Biochemist: The target is the metal-binding protein SmbP from Gammaproteobacteria: MKKIAFIGCALLLVSSLGFAKDDHHECESALDKLKAAGEQDFVSTGHHEHQQAKEAHASGDYKKCADQASKALDHLKQG

The starting antibody Fv, numbered sequentially along each chain, is: VH: EVTLKESGPALVKPTQTLTLTCTFSGFSFSEPGTILGWIRQPPGKALEWLANIDDYDFKLYNPSLKNRLTISKDTSKNQVVLTMTNMDPVDTATYYCARSNSRYFAVWGQGTMVTVSS VL: DIQMTQSPSSLSASVGDRVTITCLASEDIDDSLAWYQQKPGKAPKLLIYAADTLESGVPSRFSGSGSGTDYTLTISSLQPEDFATYYCQQYDDMPPTFGGGTKVEIK

Modelled complex:
Amino acid sequence: MKKIAFIGCALLLVSSLGFAKDDHHECESALDKLKAAGEQDFVSTGHHEHQQAKEAHASGDYKKCADQASKALDHLKQG
Amino acid sequence: EVTLKESGPALVKPTQTLTLTCTFSGFSFSEPGTILGWIRQPPGKALEWLANIDDYDFKLYNPSLKNRLTISKDTSKNQVVLTMTNMDPVDTATYYCARSNSRYFAVWGQGTMVTVSS
Amino acid sequence: DIQMTQSPSSLSASVGDRVTITCLASEDIDDSLAWYQQKPGKAPKLLIYAADTLESGVPSRFSGSGSGTDYTLTISSLQPEDFATYYCQQYDDMPPTFGGGTKVEIK
């Protein structure tokens, strides 16, 4: 029997409320995808956004980190 | 139990480089979200943030001191090192290492007093 | 940088008094405010974060309030061990910045 069975009846409520919450996880997931990127790997402002995401992570501002890292991912060259 | 302890010289001459070491226990950089920072306090004055380093080895410096500061870590020794160049008497302060939690500083070391004088 | 202005810079009060310390931010900091207590020769100790949330182990006589730019630390009944200097810190924007401190002396 699973330990989390007691929270099963709140699944719909937790799903809708939890949908927007894990900025820390989103930040790190995006940064991990950016891990190998160098300045030459970006188009437009992507290098700056990557740098801002790293600094936001080091400050503990995971919302800003997630926002900037996502923008940096959008500004990677395709391959 | 989380503990942090600063070590380094008590006296530094003007123009010299200060090197401070923070040794910590009860946590490690293998824990996600681990951030350590350095904060200083001149005698009788307000606290001033200096630098952070995190589990990804990302670094952040106070812009007013950026060209003078270097932060690094040795994960295997549970140590963080701050280097500050070109010391001046106005840099006389107690220097603290602290664990950051969501950008505020939840646990502090005892601090180490550094005096800069000729 | 966000400037933090604390008032008063010092005060004297008797045991049992209600003490109020204010912290004014130069711009809206969205409740991203911490309060610290520092006793002479000691490191700062976190009392409150998120403007009004008590850190574990902090006595309930301490409370935080405020919003936007105006924040307050209240000690509801001052005790002899509350003799200390109190600092606010904003963490809404980098760099984190601290108030100038309020020294509380027991009469």

Structural biologist: All structures and outcomes here are computed rather than measured, with each effect drawn from comparing predicted interfaces.

Biochemist: Is VH R103→Y expected to increase affinity for the target?

Structural biologist: No, a decrease is expected. This CDR-H3 arginine lies against target S59, G60 and D61, forming a salt bridge with D61. Tyrosine cannot keep that charge pair, which may matter, but the candidate has no reliable pose to inspect. The starting design remains our reference, the best so far.

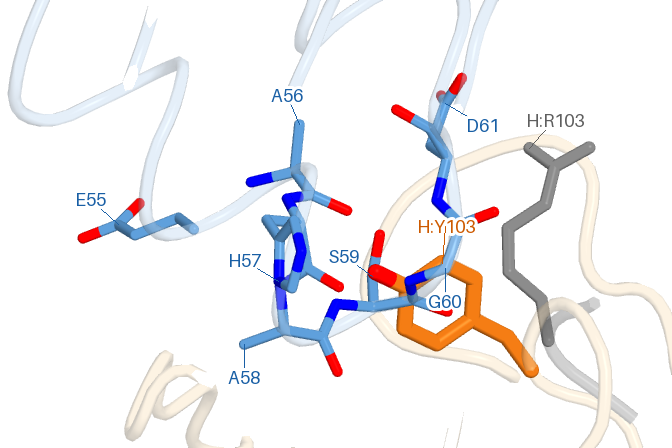
VH R103→Y overlaid on the reference pose near target S59, G60 and D61, with the old side chain gray, the new one orange and target residues blue. Each close-up shows one of several predicted models, with close polar atoms joined by dashes; the text follows the consensus of the predictions, so the two can differ.

Biochemist: Does the VH D54→N candidate outperform the reference at binding?

Structural biologist: No, it is predicted to underperform. In CDR-H2, the aspartate rests against target H57 and A58, hydrogen-bonding to the histidine and the alanine's backbone. The new arrangement is uncertain, but asparagine is so similar in size that I suspect the charge matters.

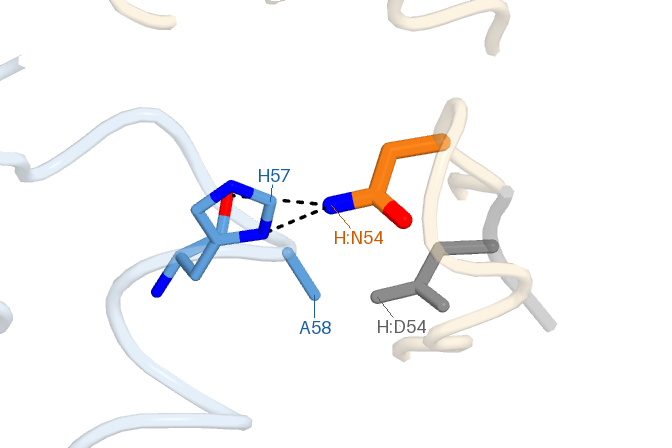
VH D54→N beside target H57 and A58.

Biochemist: Is VH G33→D neutral as far as binding goes?

Structural biologist: No, it's predicted to be detrimental. This CDR-H1 glycine only grazes target H24, E28 and Y62. The candidate cannot be placed with confidence, so repulsion between the new aspartate and target E28 is just a possibility.

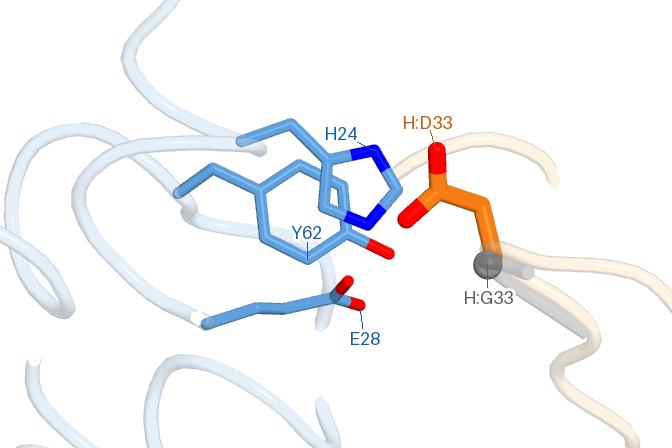
VH G33→D overlaid on the reference pose near target H24, E28 and Y62.

Biochemist: With VH D54→V and VH L60→F together, does the candidate bind less or more avidly?

Structural biologist: Less avidly, by prediction, and its pose is unresolved. Valine cannot make the aspartate's hydrogen bonds, while phenylalanine adds bulk where the CDR-H2 leucine meets target E55, A58 and S59. Either edit, or both, could be responsible.

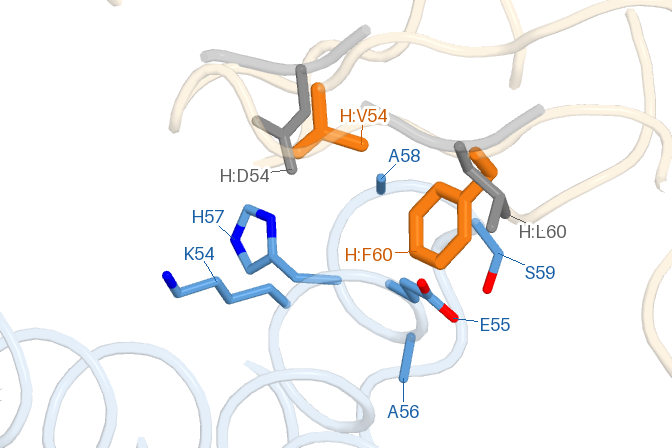
VH D54→V and VH L60→F overlaid on the reference pose near target E55, H57, A58 and S59.

Biochemist: Should we expect higher affinity from VH G33→R with VH R103→N?

Structural biologist: Yes, an increase is expected. VH R33 reaches across target H24 and Y62, which glycine hardly touched, and hydrogen-bonds to H24. VH N103 gives up the salt bridge to target D61 but stays against target S59, with a hydrogen bond between their backbones. I cannot divide the credit, and both edits enter the reference.

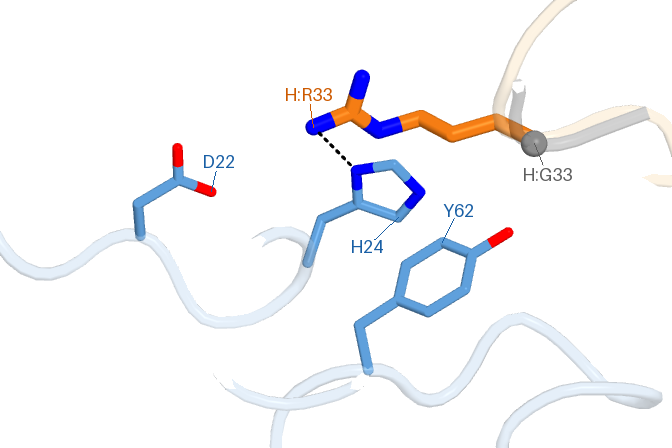
VH G33→R beside target D22, H24 and Y62.

Biochemist: Does a candidate with VH D55→Q and VH F58→Q outperform this new reference?

Structural biologist: No, it is predicted to underperform badly, with no dependable pose. In CDR-H2, VH D55 sits near the like-charged target E28, and VH F58 presses against target L31, K54 and H57. Losing the ring's packing on these helical residues may outweigh any relief from removing the charge, though the edits aren't separated here.

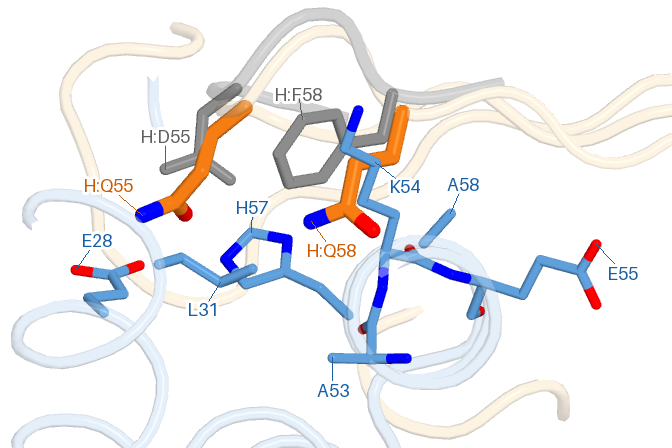
VH D55→Q and VH F58→Q overlaid on the reference pose near target E28, L31, K54 and H57.

Biochemist: Is VH R33→W a neutral edit for binding?

Structural biologist: No, it's strongly detrimental in the prediction. Arginine's fit against target H24 and Y62 gives way to an uncertain pose. Perhaps a broad, rigid indole cannot settle where a flexible, charged chain does.

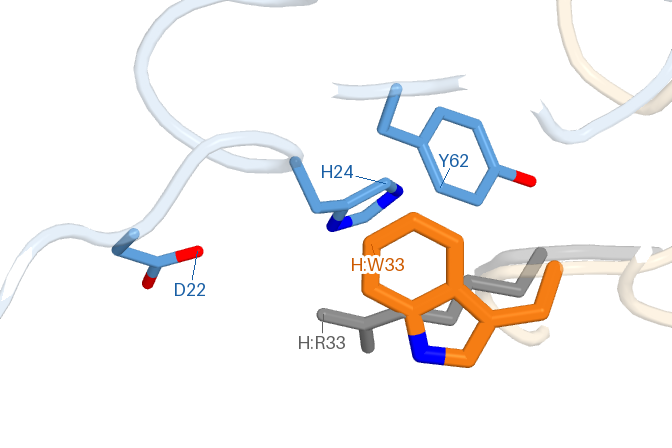
VH R33→W overlaid on the reference pose near target D22, H24 and Y62.

Biochemist: Does VH F58→W bind less or more avidly than the reference?

Structural biologist: Far less avidly, as modelled. The new contacts can't be assigned, but being aromatic is apparently not enough. The surface formed by target L31, K54 and H57 may suit phenylalanine's smaller ring.

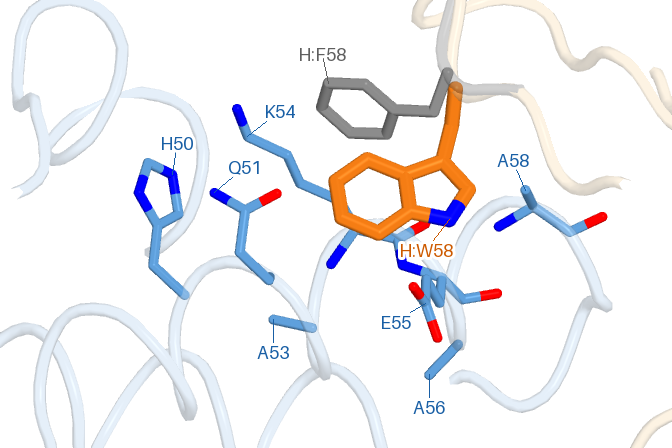
VH F58→W overlaid on the reference pose near target K54, E55 and A58.

Biochemist: Is VH S102→K expected to raise affinity?

Structural biologist: Yes, a rise is expected, and the lysine joins the reference. At this CDR-H3 position, serine and lysine both merely brush target S59 and G60, so the contacts don't explain the gain.

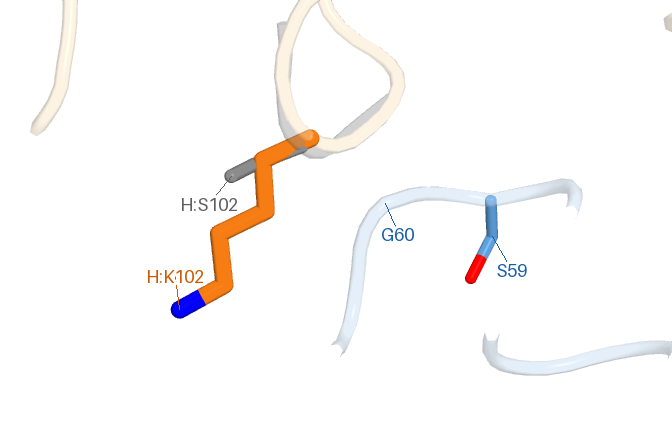
VH S102→K beside target S59 and G60.

Biochemist: Does VH R33→I outperform the updated reference?

Structural biologist: No, its predicted binding is weaker. In this reference, the arginine forms a salt bridge with target D22 as well as lying against target H24 and Y62. Isoleucine keeps the packing but loses the bridge, suggesting that packing alone offers less.

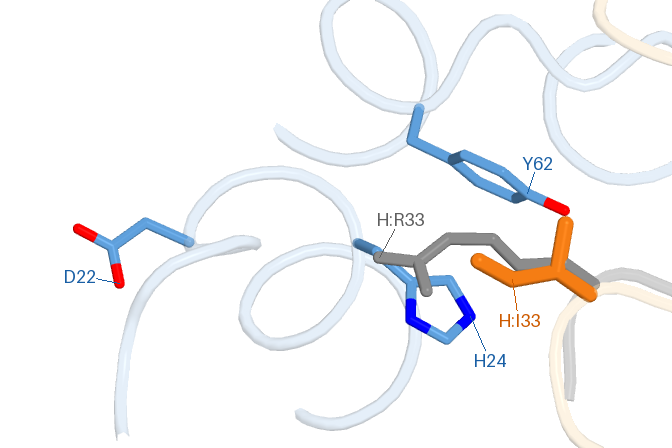
VH R33→I beside target D22, H24 and Y62.

Biochemist: And is VH R33→Y neutral?

Structural biologist: No, it's computed to be detrimental. Tyrosine retains contact with target H24 and Y62 and hydrogen-bonds to H24, but has no salt bridge to target D22. A preference for a long, positive side chain would fit all these substitutions at VH position 33.

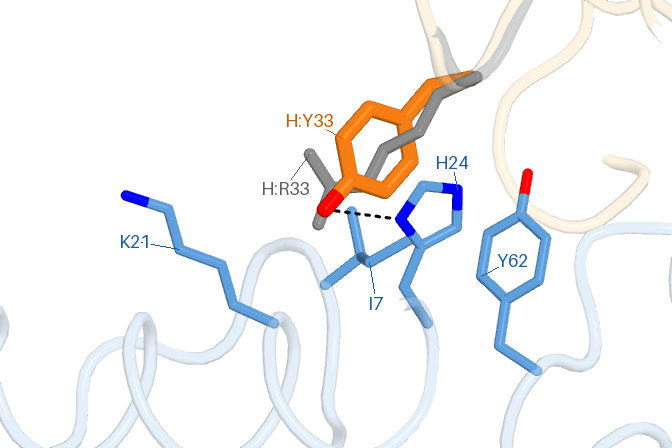
VH R33→Y near target K21, H24 and Y62, with the reference overlaid on the candidate's pose.

Biochemist: Does combining VH D55→Y with VH Y56→N make binding less or more avid?

Structural biologist: Much less avid, according to the prediction, with no trustworthy pose. VH Y56 in CDR-H2 lies against target E28, D32 and H57 and hydrogen-bonds to D32. Asparagine probably lacks the reach to do the same, although the new tyrosine next door could also be at fault.

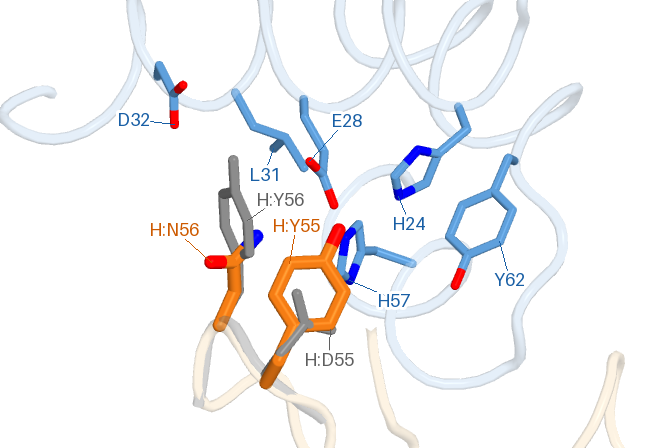
VH D55→Y and VH Y56→N overlaid on the reference pose near target E28, D32 and H57.

Biochemist: Is an increase in affinity expected from VH K59→E?

Structural biologist: No, essentially no change is expected, so the reference keeps its lysine. That CDR-H2 residue only skims target A58, and glutamate makes no consistent contact. Such a marginal position plausibly tolerates a charge reversal.

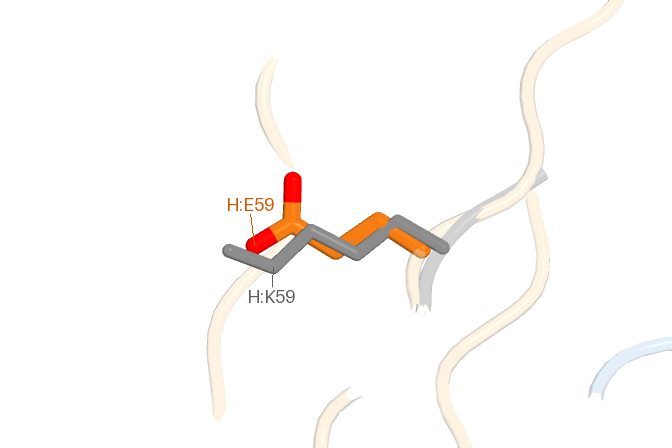
VH K59→E, with no target residue close enough to be drawn.

Biochemist: Does VH I35→N with VH K102→L outperform the reference?

Structural biologist: No, it is predicted to fall far short, and its placement is unclear. VH I35 in CDR-H1 makes a nonpolar contact with target A58, which asparagine may serve poorly. Leucine also removes the favored lysine near target S59 and G60, so neither edit can take the blame alone.

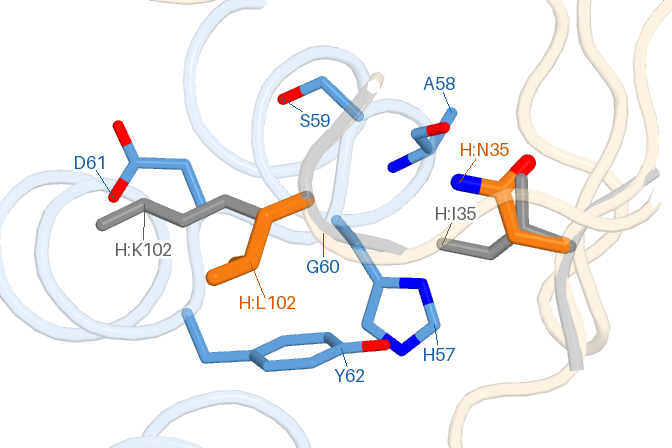
VH I35→N and VH K102→L overlaid on the reference pose near target A58, S59 and G60.

Biochemist: As far as binding goes, is VH F58→D neutral?

Structural biologist: No, it's predicted to be highly detrimental. A short carboxylate replaces the ring against target L31, K54 and H57, and no convincing pose emerges. Together with tryptophan and the pair containing glutamine, this suggests the site needs both hydrophobicity and a particular size.

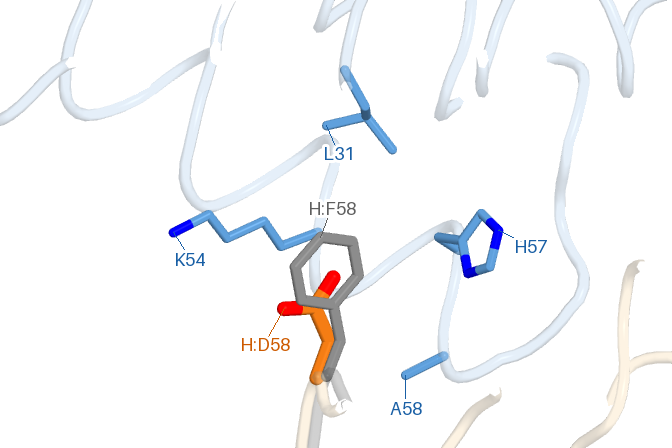
VH F58→D overlaid on the reference pose near target L31, K54 and H57.

Biochemist: Does the VL M94→N candidate bind less or more avidly?

Structural biologist: More avidly, in the prediction, and it becomes the reference. This CDR-L3 methionine touched target S59 in the starting design but has no stable contact by now, and asparagine only just reaches that serine. Meanwhile, VH L60 loses its packing against target A58 and S59. These contacts don't account for the improvement.

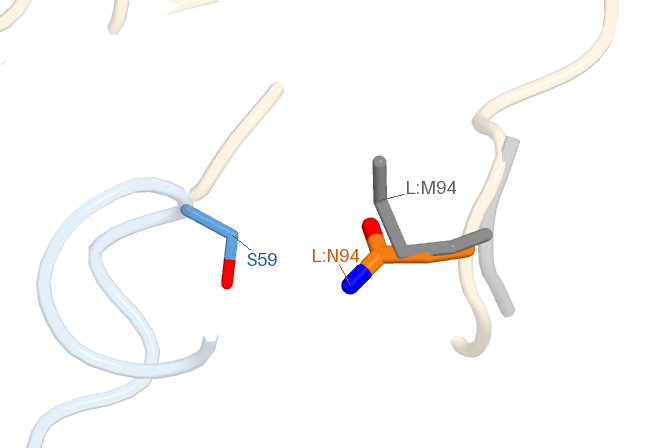
VL M94→N beside target S59.

Biochemist: Is VH N103→H expected to increase affinity?

Structural biologist: No, a decrease is expected, so asparagine stays. Both residues sit against target S59 and make the same backbone hydrogen bond, leaving the difference unexplained.

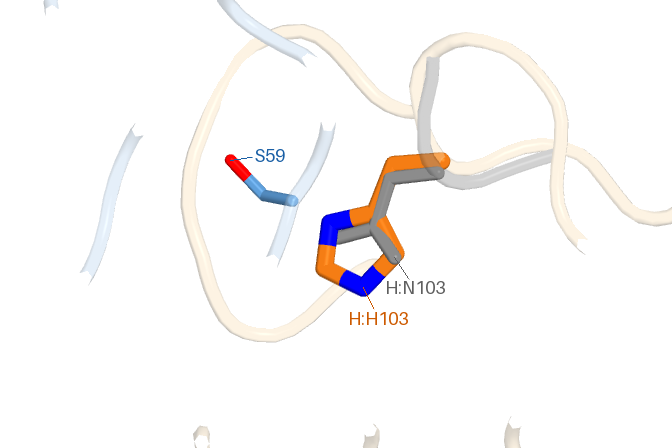
VH N103→H beside target S59.

Biochemist: Which design is best overall?

Structural biologist: The one carrying VH G33→R, VH S102→K, VH R103→N and VL M94→N. It has a confidently modelled interface and is predicted to bind far better than the start.

Its sequence is: VH: EVTLKESGPALVKPTQTLTLTCTFSGFSFSEPRTILGWIRQPPGKALEWLANIDDYDFKLYNPSLKNRLTISKDTSKNQVVLTMTNMDPVDTATYYCARSNKNYFAVWGQGTMVTVSS VL: DIQMTQSPSSLSASVGDRVTITCLASEDIDDSLAWYQQKPGKAPKLLIYAADTLESGVPSRFSGSGSGTDYTLTISSLQPEDFATYYCQQYDDNPPTFGGGTKVEIK

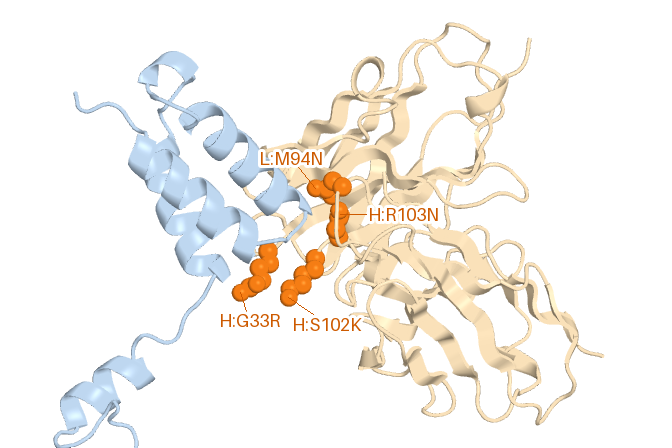
The whole final complex, with the target pale blue, the binder pale orange and side chains that differ from the start as orange spheres.

Biochemist: What does this target want from a binder?

Structural biologist: The predictions favor an interface carried by VH, with CDR-H2 against the target's helices. That means an aspartate at VH 54 to hydrogen-bond with target H57 and the A58 backbone, a tyrosine at VH 56 to reach target D32, and a phenylalanine at VH 58 against target L31, K54 and H57. Nonpolar VH I35 and hydrogen-bonding VH N52 also engage target A58, while VH L60 meets target E55. Of these binder residues, only D54 and F58 are supported by single edits.

Around that core, they favor arginine at VH 33 over target H24 and Y62, although its salt bridge to target D22 is absent from the final model. Near target S59, they prefer asparagine at VH 103, lysine at VH 102 and asparagine at VL 94, for reasons the contacts leave open.

They argue against neutralizing VH D54, replacing VH R33 with a hydrophobic or aromatic residue, or putting histidine or tyrosine at VH 103. The largest predicted losses come from tryptophan at VH 33, from bulkier or acidic replacements for VH F58, and from paired edits that include trading VH I35, Y56 or F58 for a polar amide.